Minibinder edits against a KSB1 outer membrane beta-barrel protein

The surface this binder covers is a run of beta strands and a few adjoining loop residues on the outer membrane protein beta-barrel domain-containing protein of a candidate division KSB1 bacterium. Aromatic and aliphatic side chains alternate there with glycines, which leave shallow hollows in the sheet. The binder is an 80-residue minibinder with four helices. Nothing here has been measured: the structures and the outcomes are all computed predictions.

Target sequence: MKNCRRMTAVLCALVLLTLANWPRAAHAQERQIRRTWGVSTYLQTAPINLVIPIWVTQQVVLAPLVNFNYLENSATTIGGGVALRIYPVMERVAPYWGVRAQAATVIPSGGGGSATGYAAAIYFGGEFFINPKFSLGVEPGVTVTLPPYSGPINVTTATVMVATVHF

Starting binder sequence: GKLARAQRNFKKGMEKLANKVRSKKEEKLGELLAQSTSLEDFKKKVREEGYDDDAAEEFLQDFQEFVDKVADDFKRELAQ

Backbone model:
Amino acid sequence: MKNCRRMTAVLCALVLLTLANWPRAAHAQERQIRRTWGVSTYLQTAPINLVIPIWVTQQVVLAPLVNFNYLENSATTIGGGVALRIYPVMERVAPYWGVRAQAATVIPSGGGGSATGYAAAIYFGGEFFINPKFSLGVEPGVTVTLPPYSGPINVTTATVMVATVHF
Amino acid sequence: GKLARAQRNFKKGMEKLANKVRSKKEEKLGELLAQSTSLEDFKKKVREEGYDDDAAEEFLQDFQEFVDKVADDFKRELAQ
Repeated sequence: MKNCRRMTAVLCALVLLTLANWPRAAHAQERQIRRTWGVSTYLQTAPINLVIPIWVTQQVVLAPLVNFNYLENSATTIGGGVALRIYPVMERVAPYWGVRAQAATVIPSGGGGSATGYAAAIYFGGEFFINPKFSLGVEPGVTVTLPPYSGPINVTTATVMVATVHF
Repeated sequence: GKLARAQRNFKKGMEKLANKVRSKKEEKLGELLAQSTSLEDFKKKVREEGYDDDAAEEFLQDFQEFVDKVADDFKRELAQ
């Protein structure tokens, strides 16, 4: 338990730095191609991950996210977080990198107490538009997880498909 | 540098994927994927649109191969 306190402080600092850099909704630069906001799903991972990318500028995205997982006769997991995404260049295939911080609470069906775990990630990826409304991407990343119930801290990698509807 | 080369290789692989989504069928399949909440949901939507039973898996094959390659390369770079 005490060994996890330093990692918790690091994750909290990452979350606070992300939130402290949350810009007010500013009108995007008036260019002929505009990205404003969308709904993204991270495929091949948790059952439901809903991400709302919001283009604060044409190169900077802040994206609230939610997670939900229900396992009958086991537990319900509900979580949320925020991601920051930076696009260095805007090309037909748009590369990006970012960080993500999130928390999730496990609610057991069998009478155990609820507990909250935390995760932070660094990732990069690429995105291309099928047409102006739909895009697909591939996103590798590293995640540090502080599991609920005083589980061991773990570091994992994942590469996921990202699908986005743009509005 | 080494980082710049990795970025170019990733971008080149992404461009190959983008070039494969050119036909009207593949564009529609991509739109269905973008509207899906899971790969199972995607397969269901593809069948509901009247495509044959293997269309979703065939469409995903190139994406899955690229995803696996990126994952392997990423793990190898982290092991250094």

Each candidate applies one or more edits to the current lead, which at first is the starting binder, and is compared with that lead. Edits always refer to binder positions.

With M14->E, predicted binding weakens sharply. M14 lies in helix 1 and spreads across target residues V93, G126, F128, G137 and V138. The glutamate keeps V93 and G126 but loses the rest. Methionine is flexible and nonpolar, so it can settle into the space above the glycines. A carboxylate in that space probably gives up its water with no positive partner to compensate.

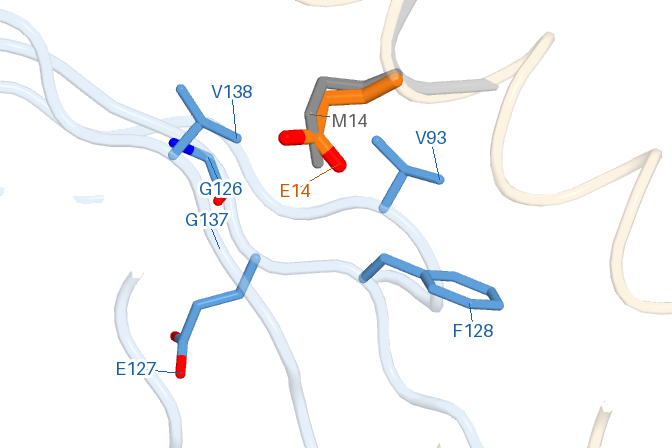
M14->E near target V93, G126, F128, G137 and V138, with the old side chain in gray, the new one in orange and target residues in blue. Only one of the repeated predictions is pictured each time, with dashes for its possible hydrogen bonds; the text follows the consensus of the predictions, so the two can differ.

Against the current lead, F10->S/L17->M/G30->L likely loses on binding by a wide margin. In the lead, F10 of helix 1 covers the target's F124, G125, G126 and V138. L17, in the same helix, only grazes target F128, and G30 of helix 2 sits at the edge of target I130 and L136. The candidate cannot be placed reliably on the target, so its contacts are unknown. Trading a broad ring for a small polar serine is a plausible cause, but the three edits cannot be separated.

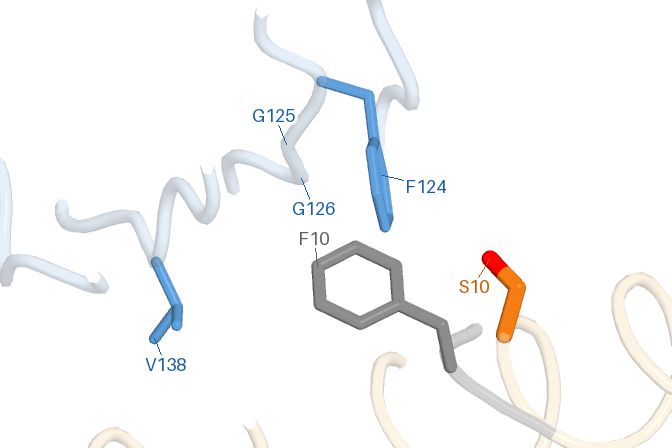
F10->S, overlaid on the lead's pose, beside target F124, G125, G126 and V138.

The candidate carrying L33->Q is predicted to fall far short of the current lead in binding the target. L33, in helix 2, rests against the target's L43 and L136, and with glutamine there the prediction finds no dependable binding arrangement. The two side chains are broadly similar in size, which suggests that a polar amide is a poor substitute for leucine's branched hydrocarbon tip in this leucine cluster.

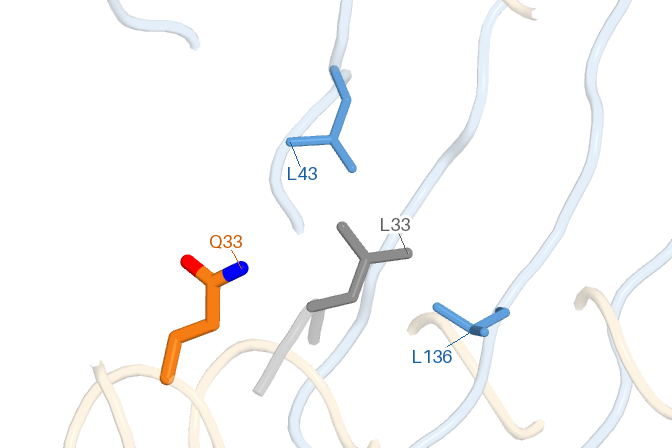
L33->Q, overlaid on the lead's pose, beside target L43 and L136.

With L39->A, modelled binding weakens. L39 reaches from helix 3 to the target's L43, whereas alanine makes no lasting contact with the target. The binder's R22 also moves away from the like-charged target R92, but any relief this brings is not enough. The likely cost is the missing nonpolar cover on L43, which a lone methyl group cannot supply.

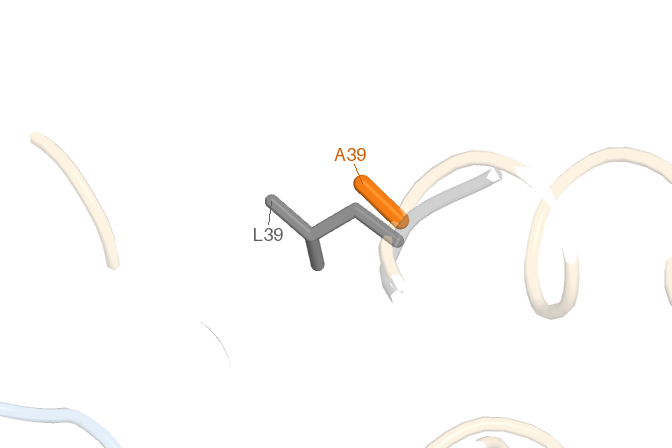
L39->A, with no target residue near enough to be drawn.

Compared with the current lead, A34->I/F63->Y likely loses heavily on binding. A34 of helix 2 sits against target F134, and F63 of helix 4 meets target F128, L136 and M161. The edited binder has no well-defined position on the target. Isoleucine may crowd a space that fits alanine, or the tyrosine hydroxyl may land among nonpolar groups, and this pairing cannot tell the two apart.

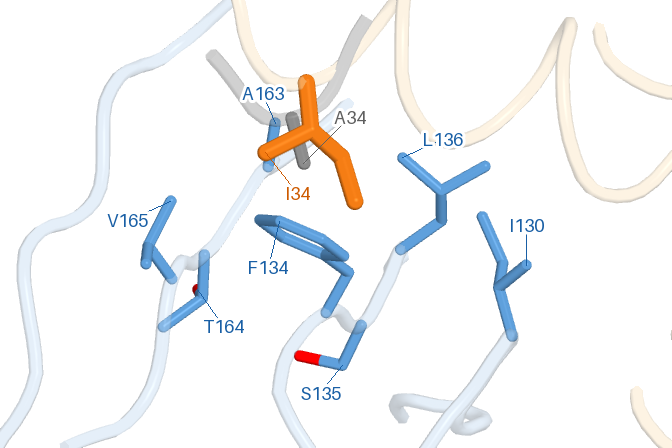
A34->I among target residues including I130, F134, L136, A163 and V165.

A binder carrying Q35->D is expected to underperform the current lead in binding. Q35, in helix 2, lies against the target's F134, while the shorter aspartate only brushes F134 and V165. The binder's V21 also loses its contact with target F128. Glutamine can lay its methylene groups along an aromatic ring, so the loss probably reflects shorter reach and a charge brought close to a nonpolar patch.

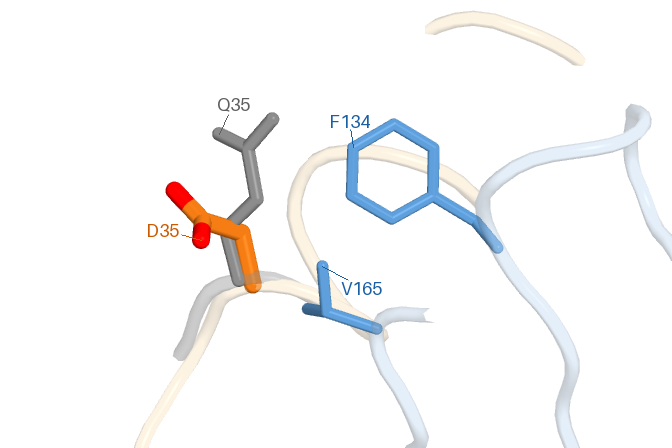
Q35->D next to target F134 and V165.

With N19->S/K75->I, predicted binding holds steady, and the lead stays as it is. N19 of helix 1 hydrogen bonds to target R92, a bond that serine does not keep. In helix 4, position 75 only skims target T157, whether it is lysine or isoleucine. Elsewhere, the binder's K11 gains target P95 and its V70 gains target V138. The exposed hydrogen bond may be worth little, although the other changes could be masking its loss.

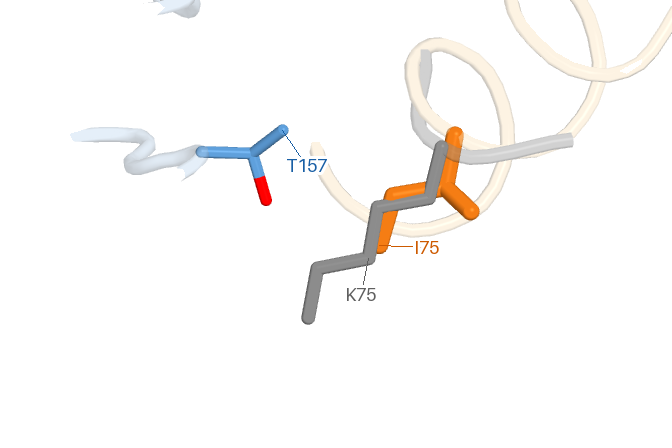
K75->I beside target T157.

Against the current lead, T37->L likely wins on binding. Position 37 is in the loop between helices 2 and 3, and both threonine and leucine make only glancing contact with the target's T41 and L43. The contacts therefore do not explain the gain. Leucine may suit the nonpolar surroundings or steady the loop, but that is conjecture. T37->L is carried forward, and this candidate becomes the current lead.

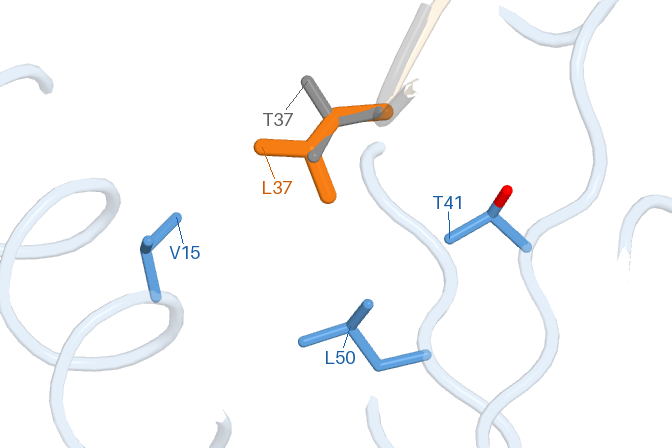
T37->L with target V15, T41 and L50.

The candidate with F10->L/L17->H/L33->V is predicted to bind far less well than the current lead. Leucine at 10 keeps target F124 and G125 but no longer reaches G126 or V138. Position 17, which rests on target F128 in this lead, still does so as histidine. Valine at 33 holds target L136 and lets go of L43. New contacts from the binder's L3, Q7 and K11 do not make up the difference. Reduced reach at 10 and 33 is a reasonable explanation, though no single edit can be blamed.

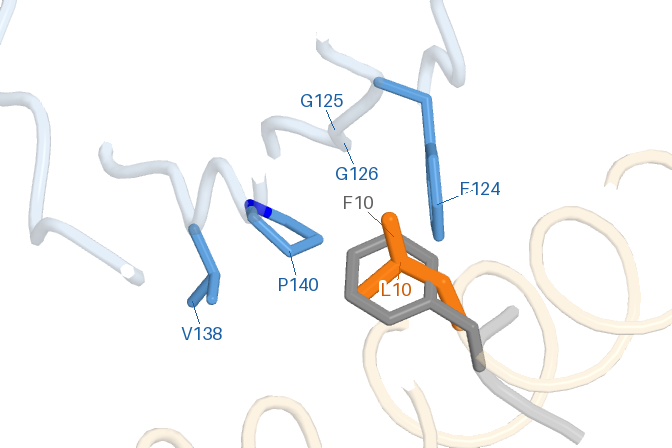
F10->L over target F124, G125, G126, V138 and P140.

With V67->S, computed binding weakens. V67, in helix 4, sits against the target's V138 and T159, and serine stays only loosely near those residues and M161. A new backbone hydrogen bond from the binder's A18 to target R92 does not offset the change. Valine's methyl groups probably fill a gap between helix and sheet that the smaller, polar serine leaves open.

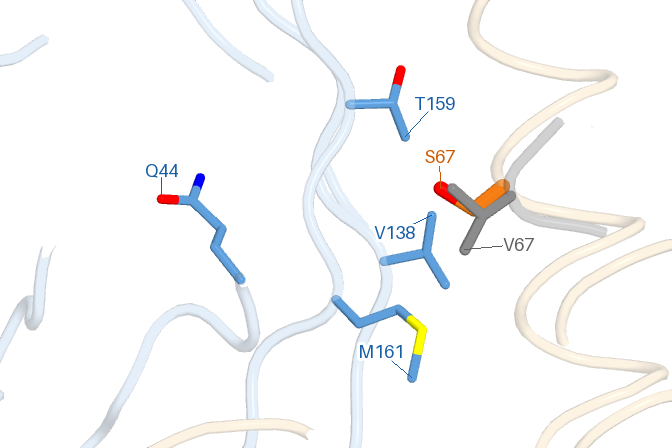
V67->S near target Q44, V138, T159 and M161.

Set against the current lead, L33->W likely loses badly on binding. Tryptophan keeps the leucine's contacts with target L43 and L136 and adds M161, so a simple loss of contact cannot be the reason. The large, rigid indole may fit poorly or strain the helices around it. Taken with the glutamine result, this suggests that position 33 depends on shape as well as nonpolar character, and that touching more of the target is not a benefit in itself.

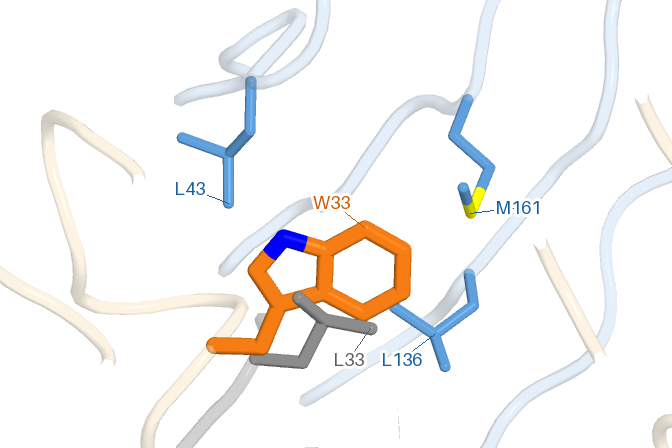
L33->W against target L43, L136 and M161.

A binder carrying E31->R/L33->F/V70->A is expected to trail the current lead by a long way in binding. In the lead, E31 of helix 2 hydrogen bonds to target N131 and leans on F134, L33 meets target L43 and L136, and V70 of helix 4 touches target P140 and T159. No trustworthy placement emerges for the candidate. Another aromatic at 33 fits the pattern seen with tryptophan, but the charge reversal at 31 and the smaller side chain at 70 could also contribute.

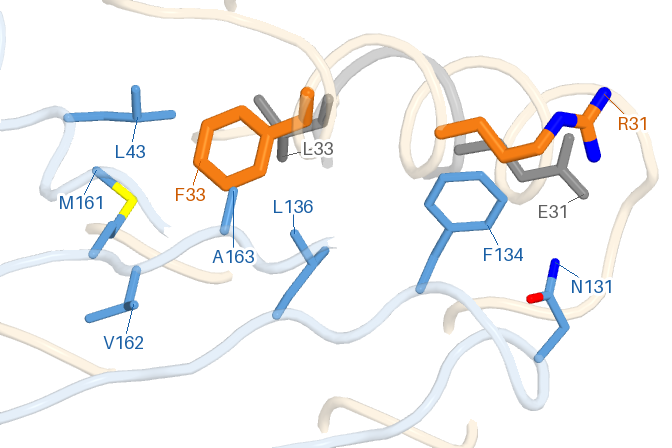
L33->F and E31->R with target residues including L43, N131, F134, L136 and M161.

With G13->Q, predicted binding weakens. Neither glycine nor glutamine at this helix 1 position keeps up any contact with the target, so the effect appears to be indirect. The neighboring M14 shifts from target G126 toward E127, and the binder's N19 loses its hydrogen bond to target R92, while V70 and A71 in helix 4 gain contacts. A side chain at 13 may alter how helix 1 sits, but the contacts give no firm answer.

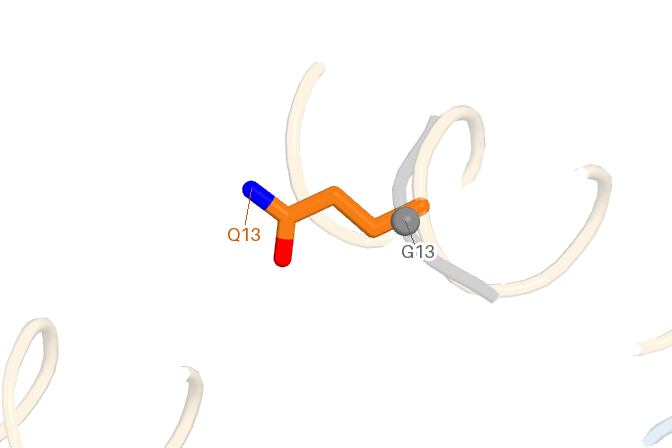
G13->Q, with no target residue within drawing range.

Against the current lead, Q7->M/F10->M/Q35->M likely wins on binding. Q7 in helix 1 has no regular partner on the target, whereas M7 reaches P95, Y96 and F124. M10 keeps the phenylalanine's contacts with target F124, G125, G126 and V138, and M35 stays on target F134. Nearby, the binder's A6 gains target F124 and its K11 gains P95, though L17 and F63 both leave target F128. The added nonpolar cover around position 7 is the most visible change, but the gain belongs to the edits as a set. All three are carried into the new lead.

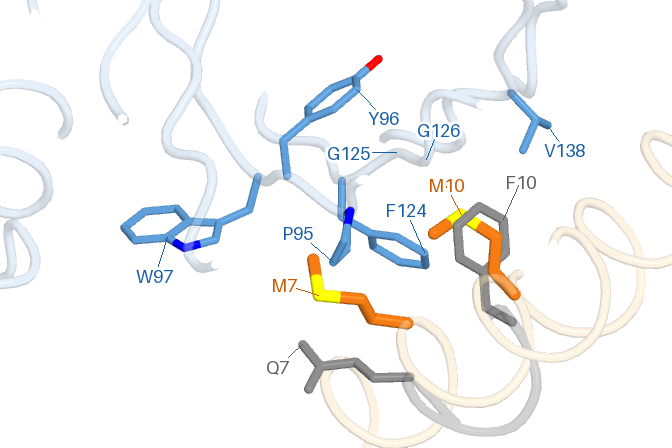
F10->M and Q7->M by target P95, Y96, F124, G125, G126 and V138.

The candidate carrying L3->E/F63->I is predicted to underperform the current lead in binding. L3, near the start of helix 1, has a marginal contact with target F124 that glutamate loses. F63 spans target L136 and M161, while isoleucine reaches only M161, and the binder's F59 comes off L136 too. M10 and M14 also shift on the sheet. Uncovering L136 is a plausible cost, although the new charge at position 3 may share the responsibility.

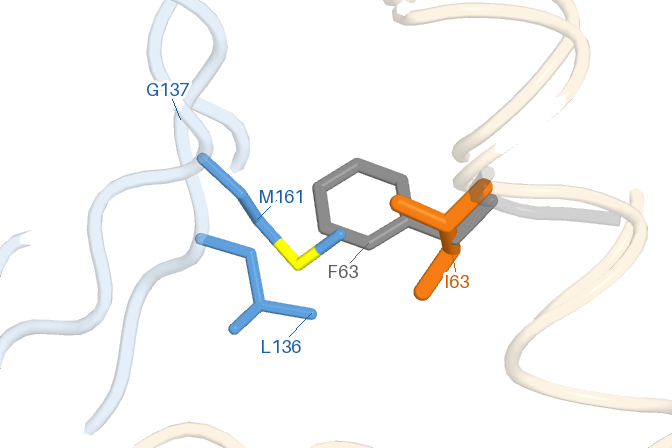
F63->I beside target L136, G137 and M161.

With E15->K/L17->F, modelled binding improves. E15, in helix 1, touches target V93 but lies close to the target's negatively charged E91. Lysine keeps the V93 contact and removes that like-charge pairing. L17 has no stable target contact in this lead, and phenylalanine restores one with F128. The binder's M14 gives up target E127 and V138. Both reduced repulsion and aromatic contact make chemical sense, and their shares of the gain are unknown. The pair is carried forward into the lead.

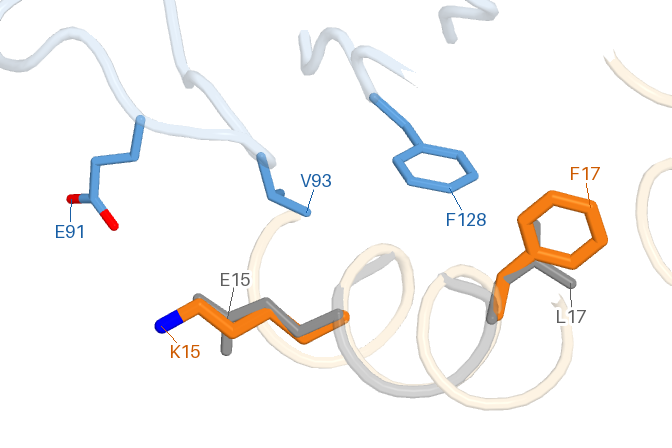
E15->K and L17->F with target E91, V93 and F128.

Against the current lead, E27->K likely ties on binding and is not adopted. Glutamate and lysine at this helix 2 position both lie against the target's I130. The contact presumably uses the hydrocarbon stretch that the two side chains share, leaving the charged tip free, so the sign of the charge matters little.

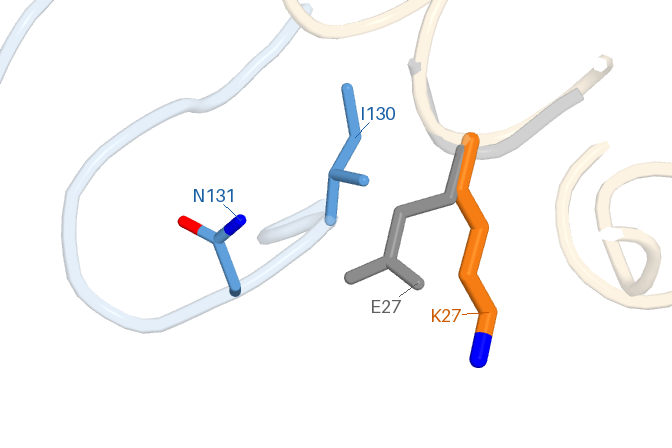
E27->K next to target I130 and N131.

The best design overall carries Q7->M/F10->M/E15->K/L17->F/Q35->M/T37->L. It is predicted to bind far better than the starting binder, and its interface is modelled with confidence.

Its sequence is: GKLARAMRNMKKGMKKFANKVRSKKEEKLGELLAMSLSLEDFKKKVREEGYDDDAAEEFLQDFQEFVDKVADDFKRELAQ

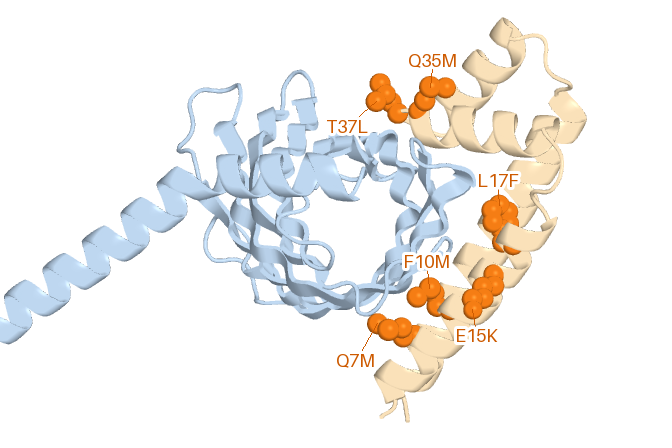
The whole final complex, with the target in pale blue, the binder in pale orange and the side chains that differ from the start as orange spheres.

For this target, the predictions favor broad, closely fitted nonpolar cover of the sheet. In helix 1, they favor long nonpolar side chains at binder positions 7, 10 and 14, lying over target P95, Y96, F124 and the hollow around G125, G126 and G137. Methionine serves at all three. They also favor the combination of lysine at 15, near target E91, and phenylalanine at 17, on target F128. The binder's K11 forms a salt bridge to the same E91, though it is never varied.

Around target L43 and L136, the predictions favor leucine at binder positions 33 and 39, along with leucine at 37 for reasons that remain unclear. Target F134 is best served by an uncharged side chain with some reach at 35, such as methionine or glutamine. In helix 4, valine is preferred to serine at 67, and phenylalanine looks the safer choice at 63, although it is only changed alongside other edits. The binder's F66, V70 and F74 extend the cover over target V138, P140 and V142, but none is tested alone.

The predictions argue against acidic residues at 14 and 35, smaller side chains at 39 and 67, and glutamine in place of G13. Every candidate that replaces L33 fares far worse, whether the replacement is polar, smaller or aromatic. There appears to be more freedom at the rim, where position 27 accepts either charge and positions 19 and 75 can change together with little predicted effect.